Engineer: The target is a thioesterase family protein from Plasticicumulans sp.: MPAPLPPYRCTVEADWTDYNGHLNVAFYVLVFDRATDAALACCGLDGALRESAGSTVFAAECHVSYQRELPGGAPLAVDTQILGLDDKRVHLFHTLGHAEAGWPAASAEFLLLHVDLGSRRVAPWPPAVHARLAAVRSVHERLPVPAQAGRSVQLRRREPQP

The starting minibinder is: MDFEEFIKIFIEALKKFKELIKSGDNKKEEKTVFFEYETKDGDIVKIELLYEKGQLSVHIKVFLN

Predicted structure:
């Protein structure tokens, strides 16, 4: 489990379920989006900085794989691994599972771009955010790469492997 | 594009995909469908849905205006 990023935790809300009482497939993406926000906040790109500096992230690409249904009321945990990072982009891999039973239910990859809202252009990360993303990445790059990673989403240049 | 607009586009694509799967034959083991949407800001969102061996995967690319 990636140590420097805590898992994002929530519970499947009743409003997120379909007629069968299971998490609707679109709301898996909401959970992944919230997990993305939580991970970025841990790296300093929180709501306060986004508003004051006009910084945001834009998901240029994502891939979601659905494995198992999740019933309403299920406790959820999303573990996040940084698979790649450069001066303007970050590649995240999320694993969503049932927090109590421990089985995986879905995974997602995101290619995120840092965007300056004033100019509406892709821009380098704020330096403090970049430093924290890099610190997390340095730990995560020692972890096994998930088997599903990189099939559809990746940085243009592959980072060197040790 | 804000996330609320993205979710609406994604839900619409899923509804159309589920209709296609229901109206198709009973023996198809793999279906791939593509959708394209233009956001209010002029960005192009391309969505690929793949249903294979009972599992769904979704690939989304956004092209900034």
């Amino acid at each position: 489990m990636p140590a420097p990023l805590p898992p994002y935790r929530c519970t499947v809300e009743a409003d997120w379920t379909d007629y069968n009482g299971h998490l609707n497939v679109a709301f898996y993406v909401l959970v992944f989006d919230r997990a993305t926000d939580a991970a970025l906040a841990c790296c300093g790109l929180d709501g306060a900085l986004r508003e004051s500096a006009g910084s945001t992230v834009f998901a240029a690409e994502c891939h979601v794989s659905y494995q198992r249904e999740l019933p309403g009321g299920a406790p959820l945990a999303v573990d996040t691994q940084i698979l790649g990072l450069d001066d303007k982009r970050v590649h995240l891999f999320h694993t969503l599972g049932h927090a109590e039973a421990g089985w995986p239910a879905a995974s997602a990859e995101f290619l995120l771009l840092h965007v300056d809202l004033g100019s509406r252009r892709v821009a380098p990360w704020p330096p403090a955010v970049h430093a924290r993303l890099a610190a997390v990445r340095s730990v995560h790059e020692r972890l096994p790469v998930p088997a599903q990673a990189g099939r559809s989403v990746q940085l243009r240049r592959r980072e060197p492997q040790p | 594009m804000d996330f609320e607009e993205f979710i609406k586009i994604f839900i619409e694509a899923l509804k159309k995909f589920k209709e296609l799967i229901k109206s198709g034959d009973n023996k198809k083991e793999e279906k791939t469908v593509f959708f394209e949407y233009e956001t209010k800001d002029g960005d192009i969102v391309k969505i690929e849905l793949l249903y294979e061996k009972g599992q769904l995967s979704v690939h989304i690319k956004v092209f900034l205006n």

Analyst: None of these binders has been made or tested, so every structure and binding effect is a prediction.

Engineer: Binder F10, in the helix, rests against target A26 and V29. How does F10K compare with the starting design?

Analyst: It is predicted to bind worse and is dropped. The lysine keeps V29 and forms a salt bridge with target D33, but loses A26, and the binder shifts position. The charge pair probably cannot repay the lost hydrophobic packing.

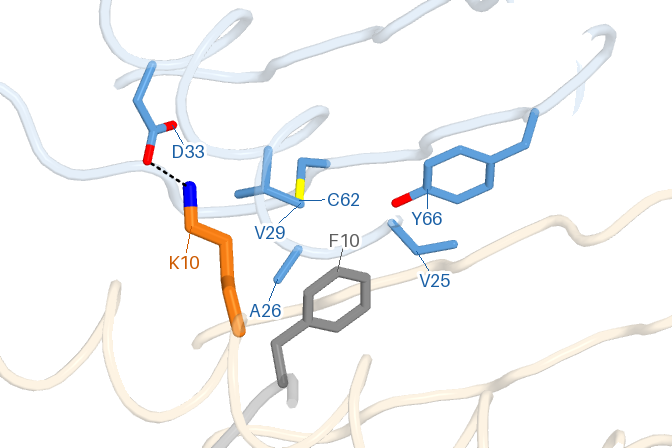
F10K near target V25, A26, V29 and D33, with the old side chain gray, the new one orange and target residues blue. Here and below, any dashes link polar atoms that lie close in one sampled model; some don't hold up in repeat predictions, and the text doesn't count them.

Engineer: Next along the binder helix, I11 touches target A26. What is the expected outcome of I11K?

Analyst: Binding likely improves, and this becomes the working design. The lysine only grazes target N24, A26 and F27. Binder F10 gains target V25, while binder V62 loses its packing against target A60. A flexible, polar side chain may suit this edge of the interface.

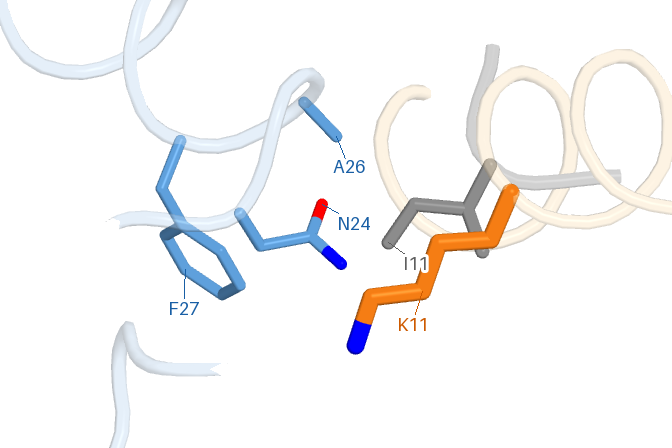
I11K beside target N24, A26 and F27.

Engineer: Binder I60, in the third strand, shares a backbone hydrogen bond with target C62, and binder loop residue L64 touches target F58. Does I60Y+L64I strengthen or weaken the complex?

Analyst: It weakens the modelled complex. Both contacts survive and the tyrosine adds packing against C62. Binder K11 settles against target A26, but binder I7 loses target F27. The ring may be too bulky, though either mutation could be responsible.

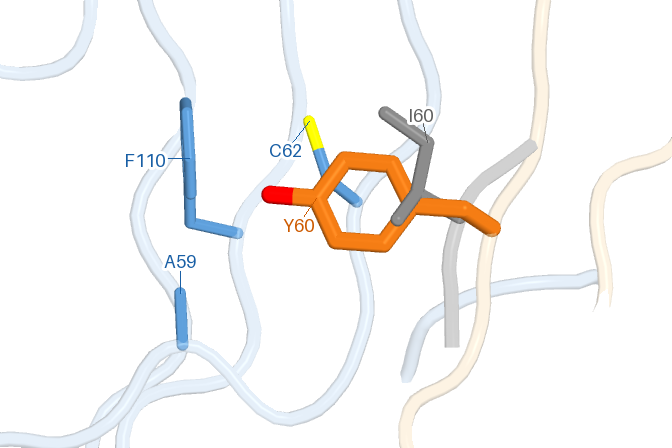
I60Y with target A59, C62 and F110.

Engineer: In the binder helix, F3 meets target V29, L30 and D33, and binder F6 also meets V29. Would binding suffer with F3Y+F6I?

Analyst: Yes, it is predicted to. The tyrosine retains only L30, and the isoleucine has no lasting contact. Binder I7 loses target F27, although binder M1 reaches target F58. Thinner coverage of the target helix is the likely cost.

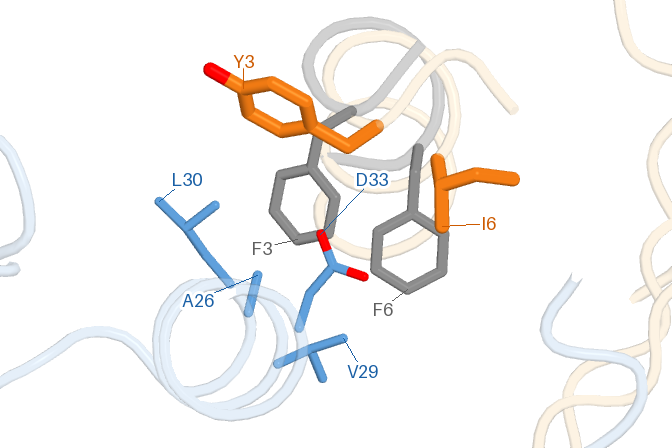
F3Y+F6I facing target A26, V29, L30 and D33.

Engineer: Binder F10 now lies against target V25 and A26. Would you expect F10I to loosen the hold?

Analyst: Yes, the predicted hold loosens. Isoleucine touches target A26 and V29 but not V25. Being hydrophobic seems insufficient here, perhaps because the broad ring fills the space better.

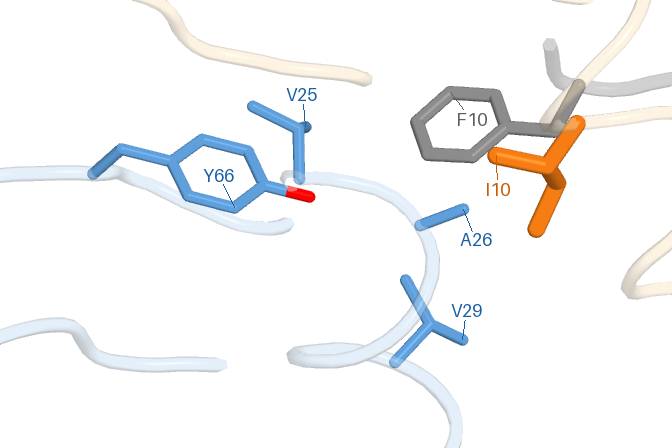
F10I among target V25, A26, V29 and Y66.

Engineer: Binder L64 leans on target F58. How does L64M compare with the working design?

Analyst: Predicted binding is comparable, so leucine stays. Methionine keeps the F58 contact, suggesting that either nonpolar chain serves.

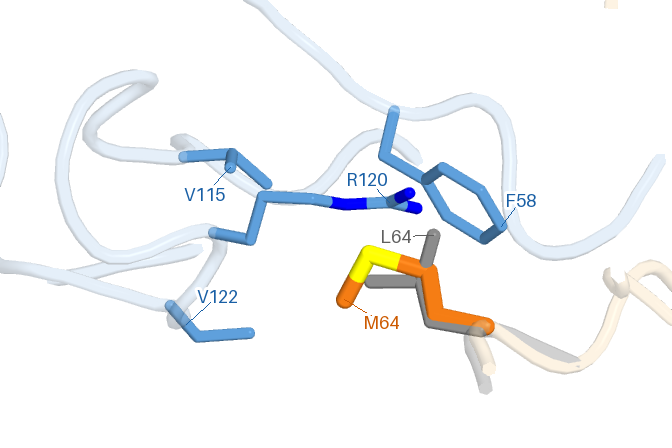
L64M near target F58, V115, R120 and V122.

Engineer: What should we expect from F3V, which removes the binder's ring from target V29, L30 and D33?

Analyst: Likely comparable binding, and the working design stands. Valine still reaches L30 and D33, though V29 is lost and binder I7 leaves target A26. The ring appears dispensable.

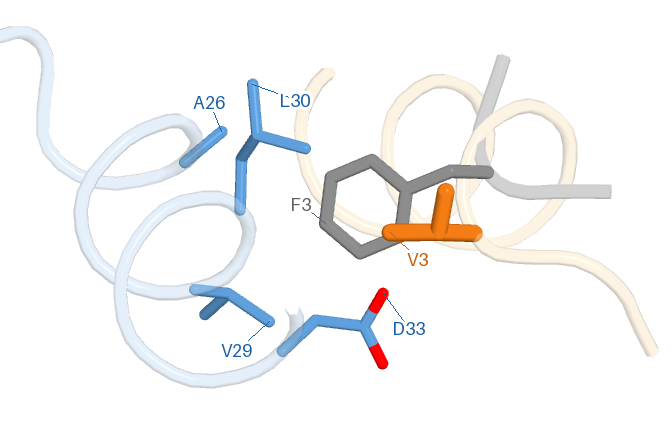
F3V facing target A26, V29, L30 and D33.

Engineer: Binder I60 pairs with target C62 through the backbone. Does I60E make the complex stronger or weaker?

Analyst: Weaker, by prediction. The hydrogen bond remains, so the contacts do not explain it. Glutamate favors strands less than isoleucine does, and its charge may be costly to shield from water.

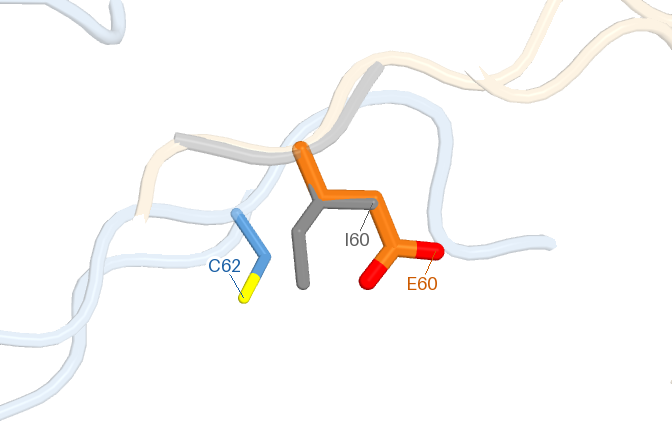
I60E beside target C62.

Engineer: Would binding suffer if F3A left only a methyl group where the binder meets target V29, L30 and D33?

Analyst: No, it is expected to hold steady, though the variant is not adopted. Alanine merely brushes L30, which suggests that this phenylalanine adds little despite its contacts.

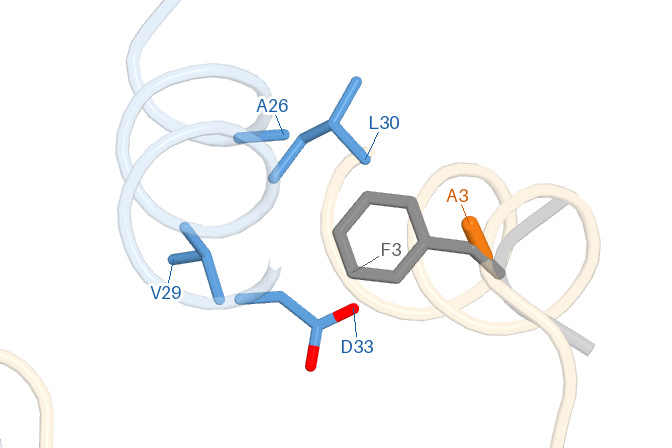
F3A facing target A26, V29, L30 and D33.

Engineer: Binder V58, in the third strand, bonds to the backbone of target V64 and touches target Y66. Would V58A loosen the hold?

Analyst: No, the computed hold tightens, and V58A joins the working design. Alanine keeps the backbone bond and gives up Y66. No new contact explains the gain, but a smaller side chain may let the strands settle together.

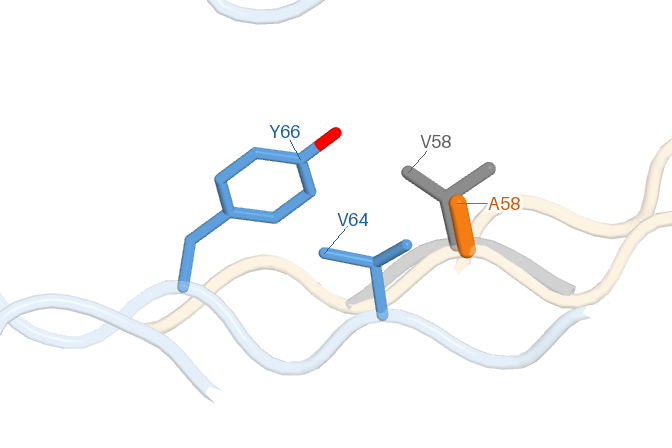
V58A with target V64 and Y66.

Engineer: Further along that strand, binder V62 touches target F58 and pairs with the backbone of target A60. How does V62I compare?

Analyst: It is predicted to bind comparably, so valine stays. Both contacts persist, and binder L14 gains target A26. There seems to be room for the extra carbon but no reward.

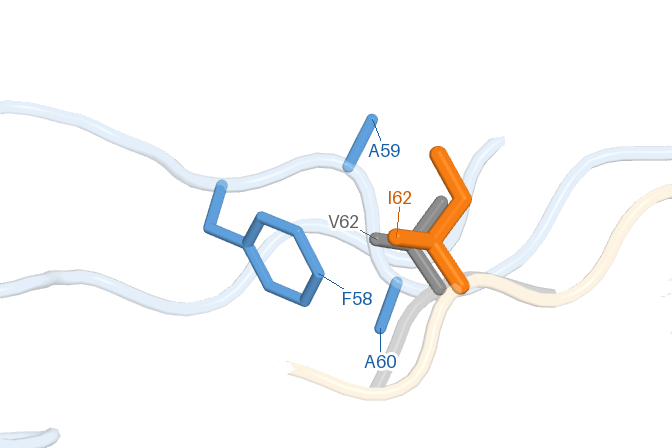
V62I beside target F58, A59 and A60.

Engineer: Binder E52, in the second strand, has no stable target contact. Binder L56, in the third, nestles against target V25 and Y66 and bonds to the latter's backbone. What is the outlook for E52D+L56A?

Analyst: Binding is likely impaired. Aspartate also stays clear of the target, and the new alanine keeps only the backbone bond, although binder A58 picks up Y66. Lost leucine packing is the plausible cause, but the pair does not isolate it.

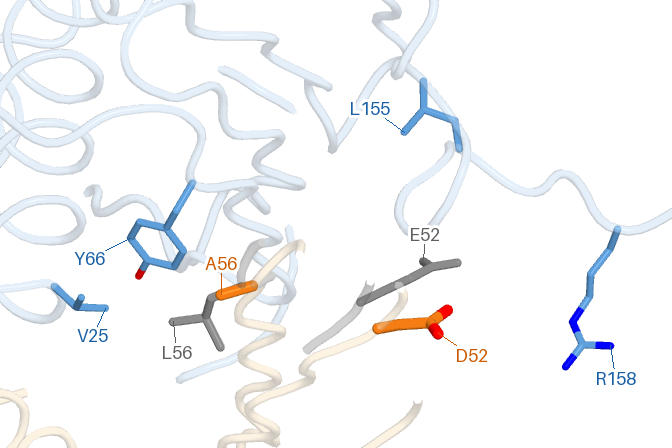
E52D+L56A with target V25, Y66, L155 and R158.

Engineer: L56N+F63R replaces that same leucine against target V25 and Y66, plus binder F63, a third-strand residue without lasting contact. Does it strengthen or weaken the complex?

Analyst: It greatly weakens the predicted complex. Asparagine preserves the backbone bond but none of the packing, and arginine finds no steady partner. This again suggests a need for nonpolar bulk at binder position 56, though F63R may also harm the fold.

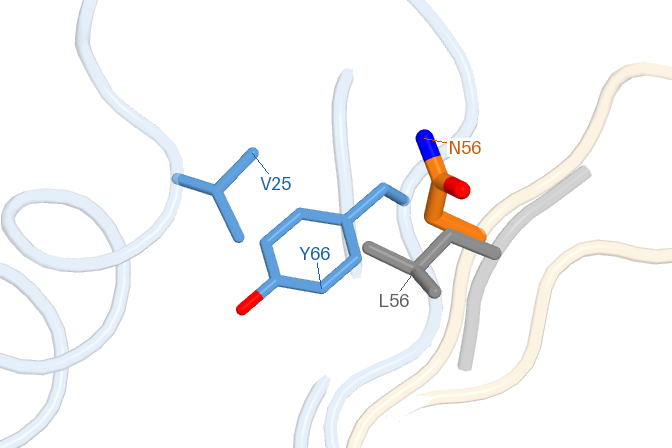
L56N beside target V25 and Y66.

Engineer: Binder helix residue L14 touches target V25. Binder H59, in the third strand, hydrogen-bonds to target E61 and lies against it and target H63, S152 and R156. Would binding suffer with L14N+H59Q?

Analyst: Yes, modelled binding suffers. Asparagine still touches V25, but glutamine keeps only H63. Losing the histidine's network may be the reason, as may placing a polar amide against valine.

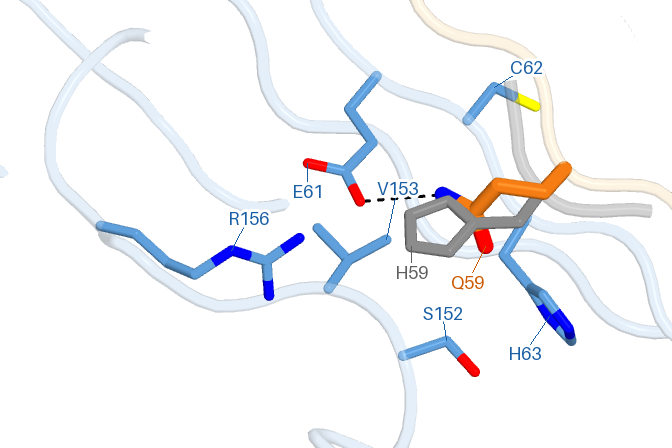
H59Q among target E61, H63, S152 and R156.

Engineer: Binder E48, in the second strand, has no regular target partner, while binder I60 pairs with target C62. Would you expect E48R+I60L to loosen the hold?

Analyst: Yes, the predicted hold is far looser. Arginine just skims target S152 and leucine keeps the backbone bond, while binder F3 loses target V29 and D33. Leucine's different branching could disturb the fit, but the charge reversal could matter too.

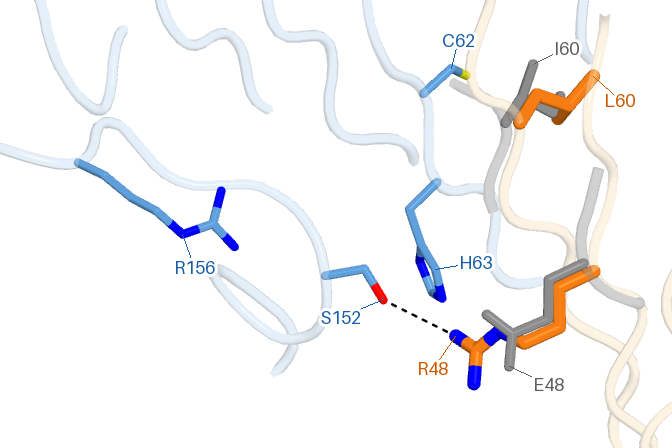
E48R+I60L with target C62, H63, S152 and R156.

Engineer: Binder F3 covers target V29, L30 and D33, and binder E38, in the first strand, makes no stable contact. How does F3I+E38I compare with the working design?

Analyst: It is predicted to bind better, and both mutations are kept. Binder I3 holds L30 and D33, while I38 stays off the target. Target A26 trades binder I7 for L14, and binder F10 loses target V25. The helix may seat better, or I38 may stabilize its strand; neither mutation can claim the gain alone.

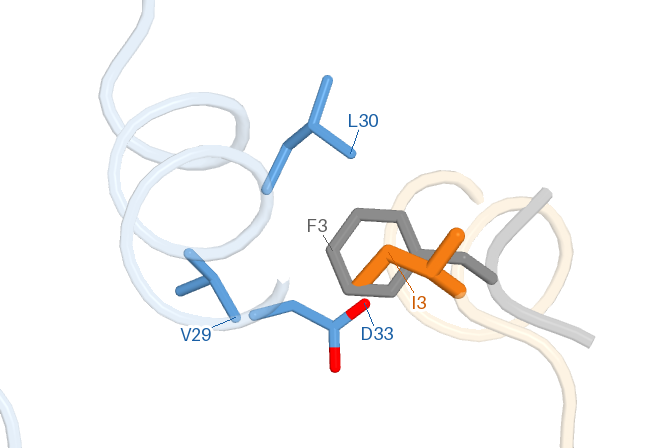
F3I facing target V29, L30 and D33.

Engineer: Binder S57, in the third strand, lightly brushes target H63 through Y66, and binder L64 rests on target F58. Does S57T+L64M strengthen or weaken the complex?

Analyst: Neither, by prediction, so it is set aside. Threonine sits against H63, and methionine keeps F58 and adds target R120. These extra contacts may be too peripheral to matter.

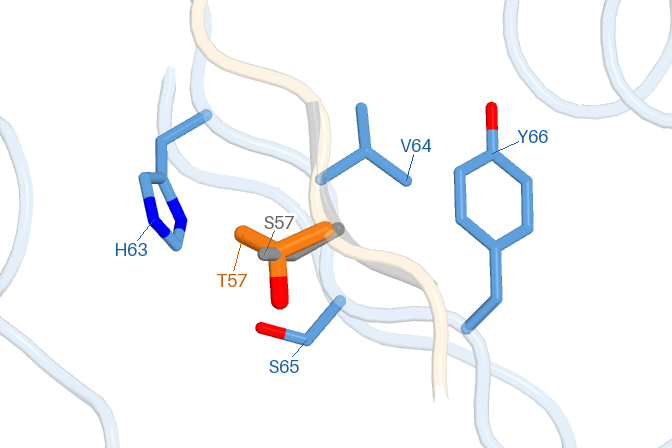
S57T alongside target H63, V64, S65 and Y66.

Engineer: In this working design, binder F10 touches target A26 and V29. Would binding suffer with F10I here?

Analyst: Yes, predicted binding suffers greatly. Isoleucine touches the same residues, so its partners alone do not explain the loss. As before, the ring's size and shape probably matter, and isoleucine may also suit the helix less.

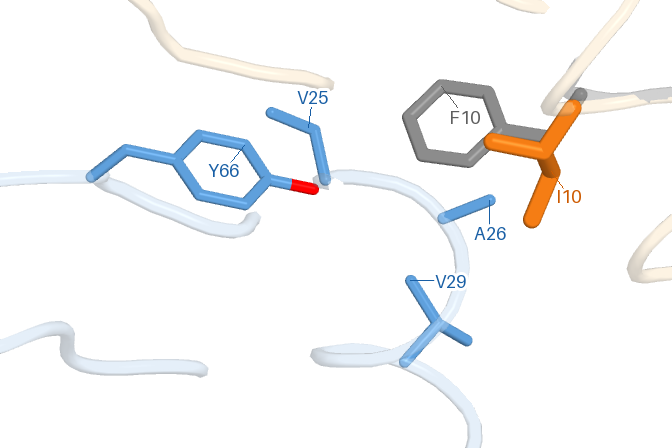
F10I near target V25, A26, V29 and Y66.

Engineer: Binder V62 still meets target F58 and the backbone of target A60. Would V62I loosen the hold now?

Analyst: No, the expected hold is about the same, and valine remains. Isoleucine makes the same contacts, so the two seem interchangeable here.

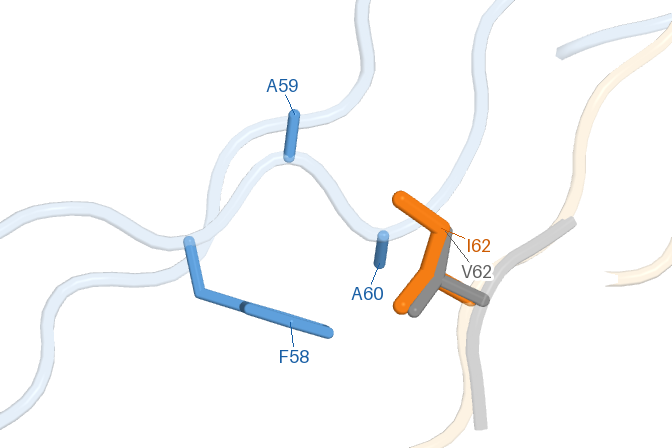
V62I with target F58, A59 and A60.

Engineer: Which design comes out best overall?

Analyst: The one carrying F3I+I11K+E38I+V58A. It is predicted to bind far better than the start, with a confidently modelled interface: MDIEEFIKIFKEALKKFKELIKSGDNKKEEKTVFFEYITKDGDIVKIELLYEKGQLSAHIKVFLN

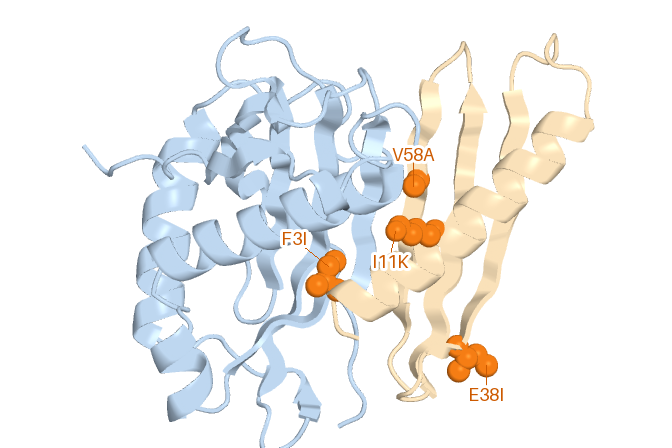
The final complex, with the target pale blue, the binder pale orange and side chains that differ from the start as orange spheres.

Engineer: What does this target want from a binder?

Analyst: The predictions favor a strand that extends the target's sheet, with binder positions 56, 58, 60 and 62 bonding to the backbones of target Y66, V64, C62 and A60, respectively. Side chains matter even when those bonds survive. On the binder, the favored choices are leucine at 56 against target V25 and Y66, a small alanine at 58, histidine at 59 toward target E61, and isoleucine at 60. The evidence for 56 and 59 comes only from paired mutations. Around target F58, the binder accepts valine or isoleucine at 62 and leucine or methionine at 64.

They also favor a helix whose nonpolar face, binder positions 3, 6, 7, 10 and 14, covers target V25, A26, F27, V29 and L30. Binder position 10 does best with phenylalanine and 11 with lysine, while 3 tolerates smaller nonpolar residues. The predictions argue against trading the binder's F10 ring for a salt bridge or a branched chain, putting a negative charge at 60, or making 56 small or polar.